The target is a bacterial Mut7-C RNAse domain-containing protein: MRLISNLKFIVDNNVGKLAKWLRIMGYDTLFFNGSDDSGMIAIALAEDRVILTRDTQIIKRRVVTRGQLKAILIQSDEPERQMRQVIDSLNLDWQFKSFTICLECNQPLVERSKQQVKDLVPPYVFKTQSQYMECPACHRIYWRGTHWQAMTKKLGKFTKS

The starting design is an 87-residue minibinder: NNDDEDDESWRQEMREIYRENAPDYRRNIRGIREVSEENGDTLEQFAEHALQMFLLESLSEVEDFLEVFGDDLTEANIAALRAVAAQ

Co-folded model of the target and the binder:
């Protein structure tokens, strides 16, 4: 359990939807928005990230084949199968640290009290929610409302066999 | 091009989530409309609150939301959502 808490990911364009799902699970996941394989590999090495990709050329790179860098070749273009493969290959805890990573910025969220978010969230949300997190970079505020519950319910379906 | 494909893939996942959880979303839509009326919110204030609550950041995402929930909103609500999302 504890050894999985430090995993970081980098995903490319062909599996980009994995980034948000992994961030929902609480994993630091960088989206690489370039076309340069060497650039992605350099970031992965510098930041100790597992590469998730459908590009077979990345898997054949010597840094990967020699074990300096872990890369997973994603077998399906279907999101459910992609997430199942990643979870199974790395033995991930899909309930790990949900509600801790900004879905847009990949930054760790900071807890906010109800008083701190007064007038910063819709009045209906303020009336019905008590636990809040904020992204320190983009200032988006998150709560465990219906939208969050629907996403995590969908995520739980990815792990069923 | 690849960014467009990834954005469409995420929008597709969100549309599925909306349909699979529609009763819960409809309850929240009703709730935010009722509180907005109680507070005397303008249509713009309602739209800003709804966009924040449902994490709608673009006109495309609003259109996907409305595909499923347009019947749960007035035409004035819908126009306001589109107007604010287009900013």
């Amino acid at each position: 359990m504890r050894l999985i808490s430090n995993l970081k990911f980098i995903v490319d364009n062909n599996v980009g939807k994995l980034a948000k799902w992994l961030r929902i699970m609480g994993y630091d996941t960088l989206f690489f928005n370039g076309s340069d394989d060497s650039g992605m590999i350099a970031i992965a090495l510098a930041e100790d990230r597992v590469i998730l990709t459908r590009d077979t050329q990345i898997i054949k790179r010597r840094v990967v084949t020699r074990g300096q860098l872990k890369a997973i070749l994603i077998q399906s273009d279907e999101p459910e199968r992609q997430m199942r493969q990643v979870i199974d290959s790395l033995n991930l805890d899909w309930q790990f640290k949900s509600f801790t990573i900004c879905l847009e910025c990949n930054q760790p969220l900071v807890e906010r009290s109800k008083q701190q978010v007064k007038d910063l969230v819709p009045p209906y949300v303020f009336k019905t929610q008590s636990q809040y997190m904020e992204c320190p970079a983009c200032h988006r505020i998150y709560w465990r409302g219906t939208h969050w519950q629907a996403m995590t319910k969908k995520l739980g379906k990815f792990t069923k066999s | 091009n690849n960014d467009d494909e990834d954005d469409e893939s995420w929008r597709q996942e969100m549309r599925e989530i909306y349909r699979e959880n529609a009763p819960d979303y409809r309850r929240n839509i009703r709730g935010i409309r009722e509180v907005s009326e109680e507070n005397g919110d303008t249509l713009e204030q309602f739209a800003e609150h709804a966009l924040q609550m449902f994490l709608l950041e673009s006109l495309s995402e609003v259109e996907d939301f409305l595909e499923v929930f347009g019947d749960d909103l007035t035409e004035a609500n819908i126009a306001a959502l589109r107007a604010v999302a287009a900013q």

The site has two main parts. The binder's first helix runs from a helical surface bearing target Trp21, His147, Ala150 and Lys154 to a patch around target Pro122, Pro123 and Tyr124, where the second helix joins it. All structures and binding outcomes here are computed, and none has been measured.

## Round 1: Asn21

Threonine in place of binder Asn21 is predicted to weaken binding. Both side chains rest on target Ala150, but only asparagine hydrogen-bonds to target Lys153, which the shorter threonine probably cannot reach. The starting design remains the incumbent, the best so far.

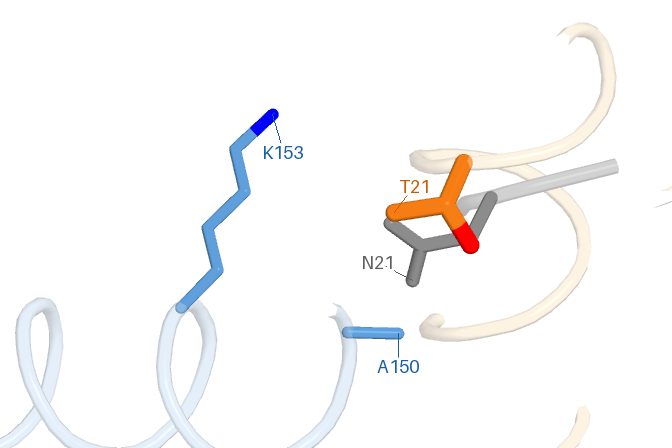
Threonine (new, orange) in place of Asn21 (old, gray), with target Ala150 and Lys153 (blue). The close-ups each come from a single predicted structure, whose polar contacts are dashed; the text follows the consensus of the predictions, so the two can differ.

## Round 2: His49

Isoleucine in place of binder His49 is expected to hurt badly. Histidine lies against target Pro122 and Pro123 from the second helix. The variant cannot be placed reliably on the target, so its contacts offer no explanation.

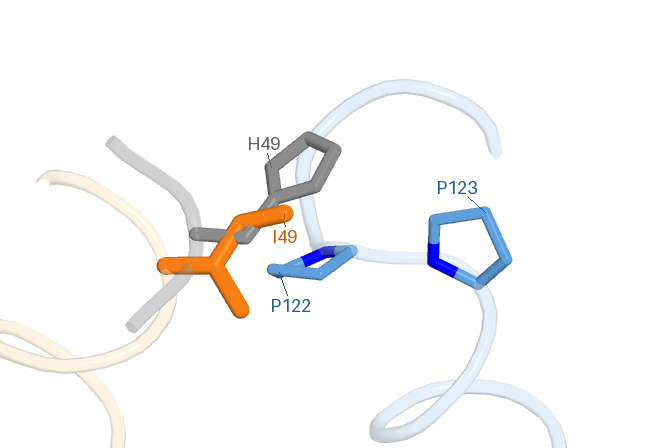
Isoleucine in place of His49, with target Pro122 and Pro123.

## Round 3: Trp10, His49 and Gln52

Glutamate in place of binder Trp10, phenylalanine in place of His49 and aspartate in place of Gln52 make a far poorer predicted binder. In the incumbent, Trp10 meets target Lys20 and Trp21, and His49 covers the two prolines. Gln52 hydrogen-bonds to the backbone of target Leu120 and touches Pro122 and Trp143. No dependable arrangement emerges for the variant, and the blame cannot be divided.

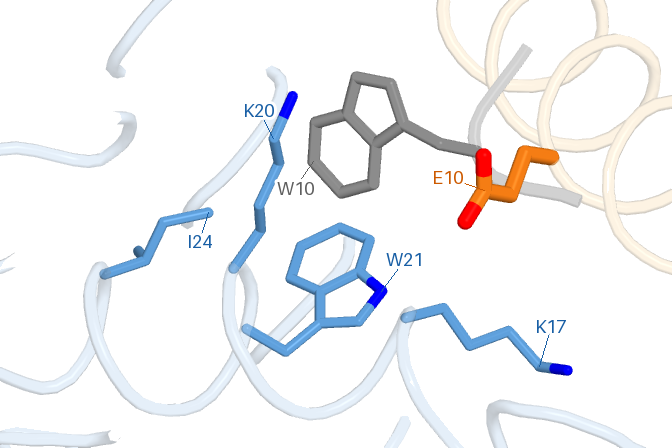
Glutamate in place of Trp10, overlaid on the earlier pose, with target Lys17, Lys20, Trp21 and Ile24.

## Round 4: Tyr25

Asparagine in place of binder Tyr25 is computed to be highly unfavorable. From the first helix, tyrosine hydrogen-bonds to target His147 and leans on Ala150. The variant's position is uncertain, but a small amide plausibly lacks the ring's reach and surface.

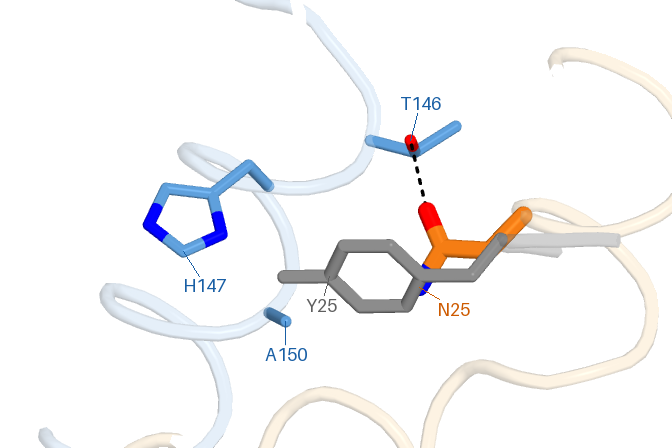
Asparagine in place of Tyr25, with target Thr146, His147 and Ala150.

## Round 5: Leu55

Methionine in place of binder Leu55 is predicted to strengthen binding. This loop residue keeps its contact with target His147 and adds Tyr142, perhaps because an unbranched, flexible chain extends farther. Elsewhere, binder Ser9 comes against target Pro79. The variant becomes the incumbent.

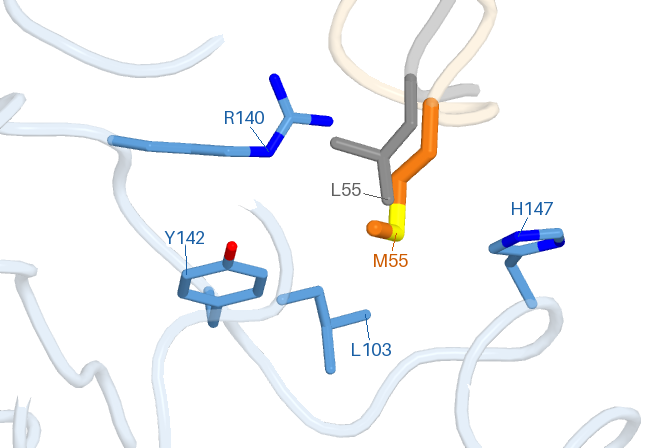
Methionine in place of Leu55, with target Leu103, Arg140, Tyr142 and His147.

## Round 6: Asn39

With arginine in place of binder Asn39, the design is a far better predicted binder. Asparagine, late in the first helix, only grazes target Pro123, whereas arginine lies against it, probably using its long hydrocarbon stem. Other gains may contribute: binder Glu20 pairs with target Lys154, Tyr25 presses on target His147, and Met55 reaches target Leu103. Arg39 is carried forward.

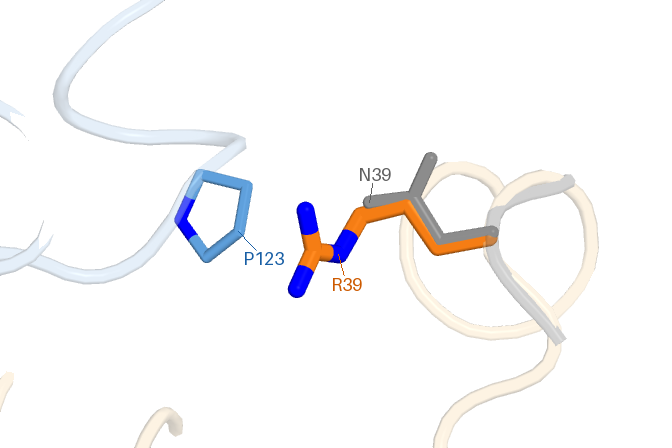
Arginine in place of Asn39, with target Pro123.

## Round 7: His49

Phenylalanine in place of binder His49 is predicted to weaken binding sharply. The new ring still touches target Pro122 and Pro123, so local contacts do not explain the result. Farther off, binder Trp10 trades target Pro79 for Lys20, Ile17 leaves target Trp21, and Glu20 loses its salt bridge to target Lys154. A larger, nonpolar ring may shift how the whole binder sits.

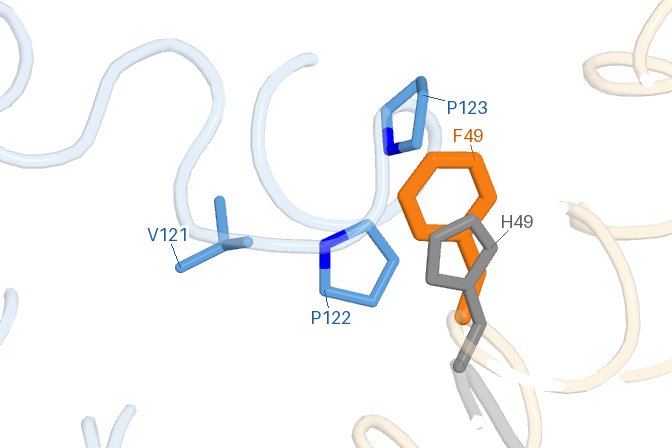
Phenylalanine in place of His49, with target Val121, Pro122 and Pro123.

## Round 8: Gly31

Isoleucine in place of binder Gly31 is expected to hurt greatly. It makes fuller contact with target Tyr124 than glycine does, but earlier in the same helix Ser9 and Trp10 part from target Pro79, and Trp10 also leaves target Lys17. The added bulk may tilt the helix.

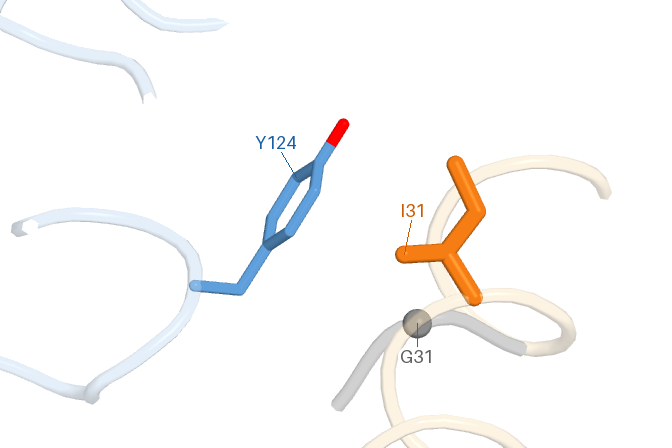
Isoleucine in place of Gly31, with target Tyr124.

## Round 9: Asn28, Arg39 and Met53

Together, tyrosine in place of binder Asn28, leucine in place of Arg39 and isoleucine in place of Met53 are computed to be unfavorable. Like asparagine, Tyr28 engages target Tyr124 and Thr146, and it adds Gly145 and a hydrogen bond to Gln129. Leu39 stays on target Pro123, while Ile53 exchanges target Tyr124 for Pro122.

Losses elsewhere may outweigh these gains: binder Asp24 leaves target Thr146, Gln52 loses its backbone hydrogen bond, and Met55 leaves target Tyr142. The incumbent stands.

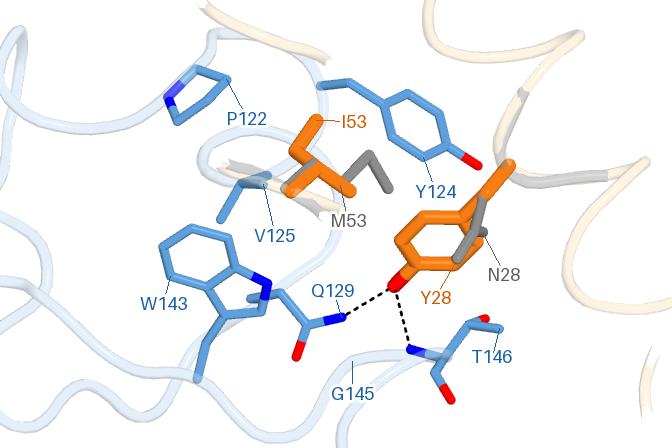
Isoleucine in place of Met53 and tyrosine in place of Asn28, with target residues including Pro122, Tyr124, Gln129 and Thr146.

## Round 10: Ser9, Glu13 and Asn28

Glycine in place of binder Ser9, leucine in place of Glu13 and aspartate in place of Asn28 are expected to help. Glu13 touches target Pro79 and forms a salt bridge with Lys154, whereas leucine nestles among target Trp21, Lys154 and Phe158. Two aromatic rings and a lysine stem plausibly suit a nonpolar partner.

Asp28 keeps asparagine's contacts and adds a hydrogen bond to target Tyr124. Gly9 nearly loses target Pro79, and Met55 leaves target Leu103. No single substitution can be credited, and all three enter the incumbent.

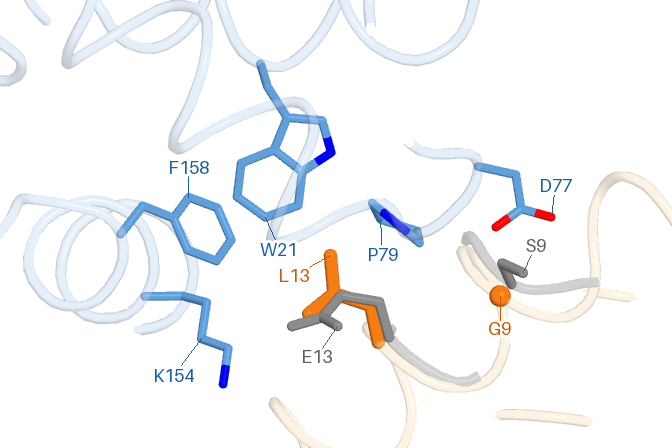
Leucine in place of Glu13 and glycine in place of Ser9, with target Trp21, Asp77, Pro79, Lys154 and Phe158.

## Round 11: Glu16, Asp28 and Ile32

Tyrosine in place of both binder Glu16 and Asp28, with phenylalanine in place of Ile32, gives a much poorer predicted binder. The incumbent's Glu16 pairs with target Lys154, though near the like-charged Glu80. Asp28 hydrogen-bonds to target Tyr124 and Thr146, and Ile32 rests on that tyrosine. The variant has no trustworthy placement, so lost polar pairing and aromatic crowding are only possible causes.

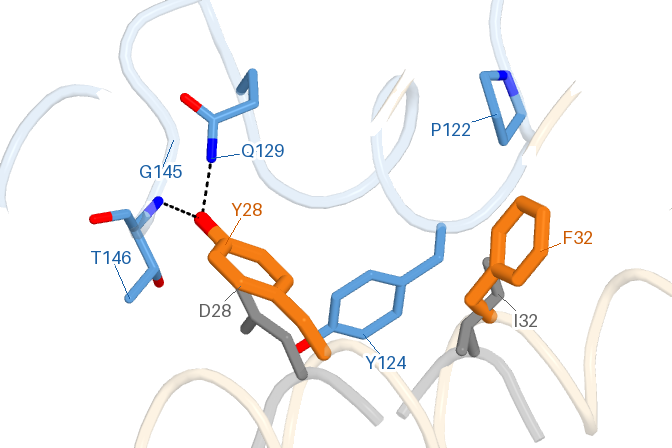
Tyrosine in place of Asp28 and phenylalanine in place of Ile32, with target residues including Tyr124 and Thr146.

## Round 12: Asp28, Gly31 and Glu57

Threonine in place of binder Asp28 and tryptophan in place of both Gly31 and Glu57 are predicted to weaken binding. Thr28 keeps the hydrogen bond to target Thr146 but loses Tyr124, while Trp31 spreads over target Tyr124 and Thr128. In the loop, Trp57 touches target Glu104 and Arg140, removing both a repulsion with the former and a salt bridge with the latter.

Binder Met53 gains target Trp143 and Glu61 pairs with target Lys20, but Val35 and His49 both leave target Pro123. The new contacts apparently fail to repay the losses.

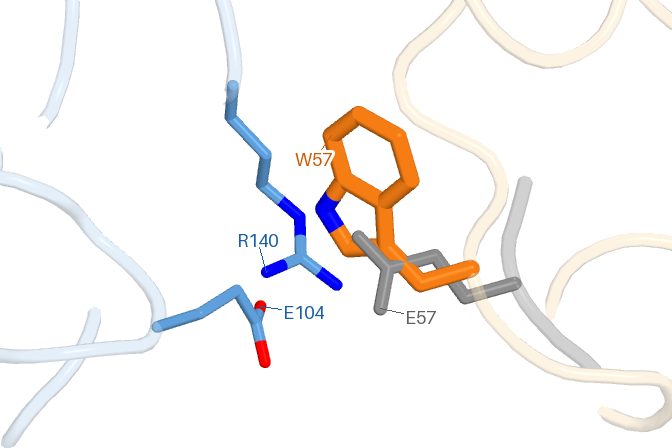
Tryptophan in place of Glu57, with target Glu104 and Arg140.

## Round 13: Arg27

Leucine in place of binder Arg27 leaves predicted binding about the same. Arginine's hydrogen bond to target Thr146 disappears, and leucine merely brushes target Tyr124. The bond may be dispensable because binder Asp24, Tyr25 and Asp28 also engage that threonine. The incumbent keeps arginine.

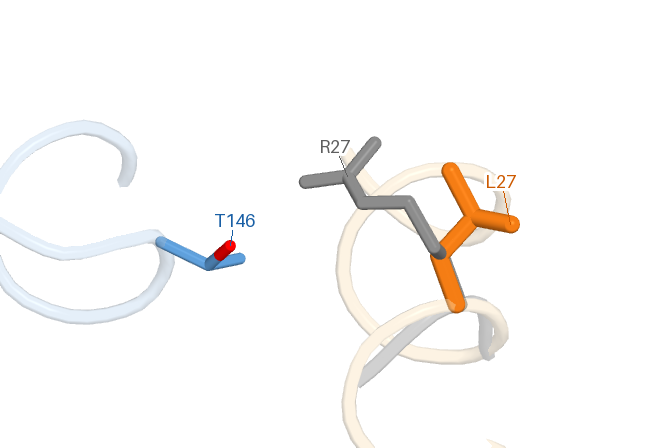
Leucine in place of Arg27, with target Thr146.

## Round 14: His49

Glutamine in place of binder His49 is computed to be roughly neutral. It preserves the contacts with target Pro122 and Pro123, while binder Met53 gains target Trp143. Unlike isoleucine and phenylalanine, glutamine resembles histidine in both reach and polarity, which suggests that these properties matter here. Histidine stays.

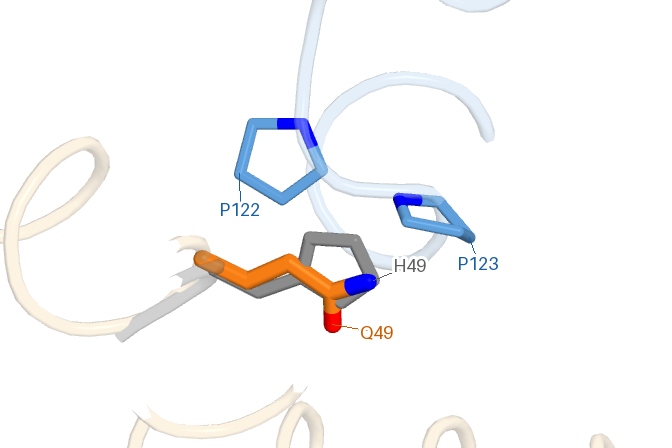
Glutamine in place of His49, with target Pro122 and Pro123.

## Round 15: Trp10

Valine in place of binder Trp10 is expected neither to help nor to hurt. Tryptophan spans target Lys17, Leu18, Trp21 and Pro79, of which valine retains only Lys17. Binder Leu13 meanwhile swaps target Phe158 for Pro79. The large ring seems to contribute less than its footprint implies, though it remains in the incumbent.

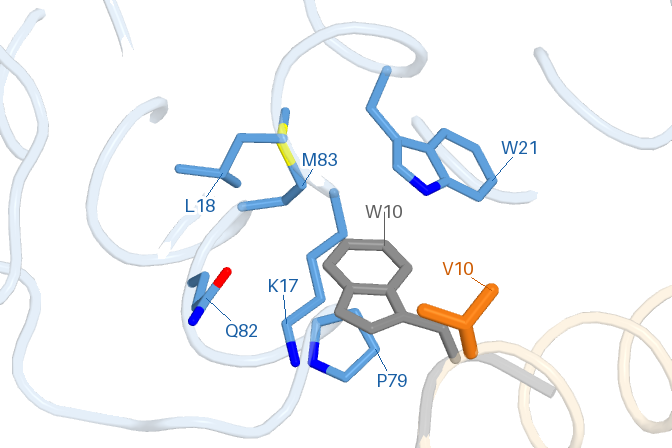
Valine in place of Trp10, with target residues including Lys17, Leu18, Trp21 and Pro79.

## Round 16: Trp10

With phenylalanine in place of binder Trp10, predicted binding is essentially unchanged. The smaller ring keeps target Lys17, Trp21 and Pro79 but misses Leu18, and binder Met53 gains target Trp143. This position appears to accept nonpolar side chains of quite different sizes. The substitution is not retained.

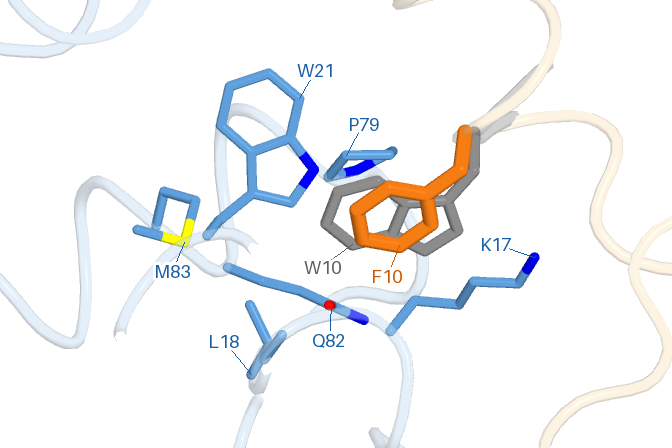
Phenylalanine in place of Trp10, with target residues including Lys17, Leu18, Trp21 and Pro79.

## Round 17: Tyr25

Lysine in place of binder Tyr25 is computed to be strongly unfavorable. Tyrosine covers target Thr146, His147 and Ala150 and hydrogen-bonds to the histidine, whereas lysine only skims the first two. Length alone seems no substitute for a rigid ring tipped with a hydroxyl.

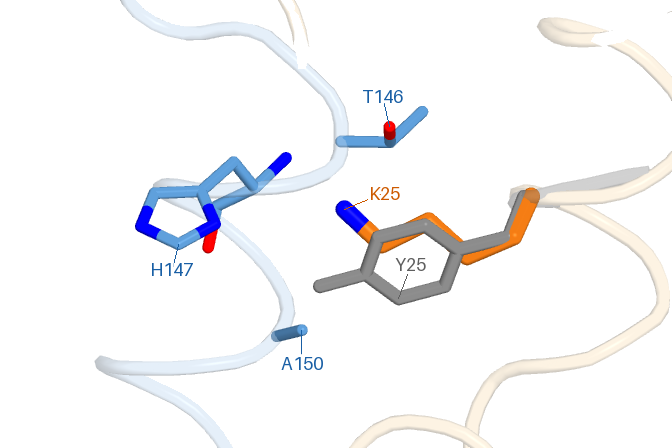
Lysine in place of Tyr25, with target Thr146, His147 and Ala150.

## Round 18: Gly9, Tyr25 and Gly31

Asparagine in place of binder Gly9, leucine in place of Tyr25 and tyrosine in place of Gly31 yield a poorer predicted binder. Where the glycines make little contact, Asn9 meets target Pro79 and hydrogen-bonds to the backbone of Asp77, and Tyr31 lies on target Tyr124. Binder Ile32 and Val35 leave that tyrosine, however, and Leu25 retains only target Thr146.

Gains elsewhere, including a hydrogen bond from the backbone of binder Phe54 to target His147, may soften the loss, but the effects cannot be separated.

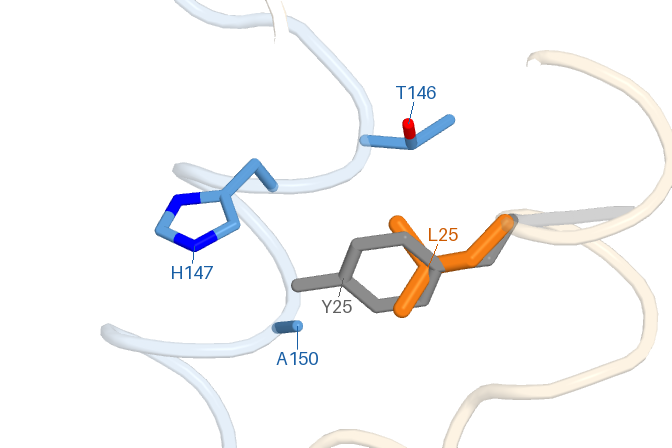
Leucine in place of Tyr25, with target Thr146, His147 and Ala150.

## What the target wants

The best design overall is the incumbent from round 10: NNDDEDDEGWRQLMREIYRENAPDYRRDIRGIREVSEERGDTLEQFAEHALQMFMLESLSEVEDFLEVFGDDLTEANIAALRAVAAQ

It carries Gly9, Leu13, Asp28, Arg39 and Met55, and is a far better predicted binder than the start, with a confidently modelled interface.

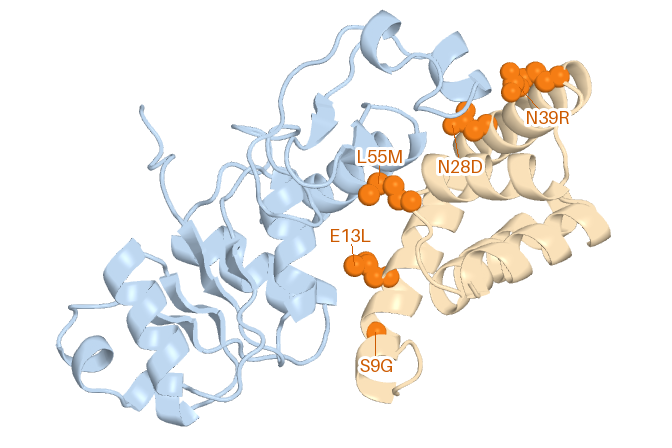
The final complex, with the target pale blue, the binder pale orange and side chains that differ from the start as orange spheres.

The predictions favor tyrosine at binder position 25, against target His147, and a polar residue such as histidine or glutamine at 49, over target Pro122 and Pro123. They also favor long, flexible side chains at 39 and 55: arginine on target Pro123 and methionine beside target His147. Leucine at 13, near target Trp21 and Phe158, and aspartate at 28, bonding to target Tyr124 and Thr146, are supported only as a set with glycine at 9.

Binder position 10 tolerates smaller nonpolar residues, and 27 can spare its hydrogen bond. The predictions argue against replacing Tyr25, putting isoleucine or phenylalanine at 49, or adding bulk at 31, where closer local contact comes with losses elsewhere along the interface.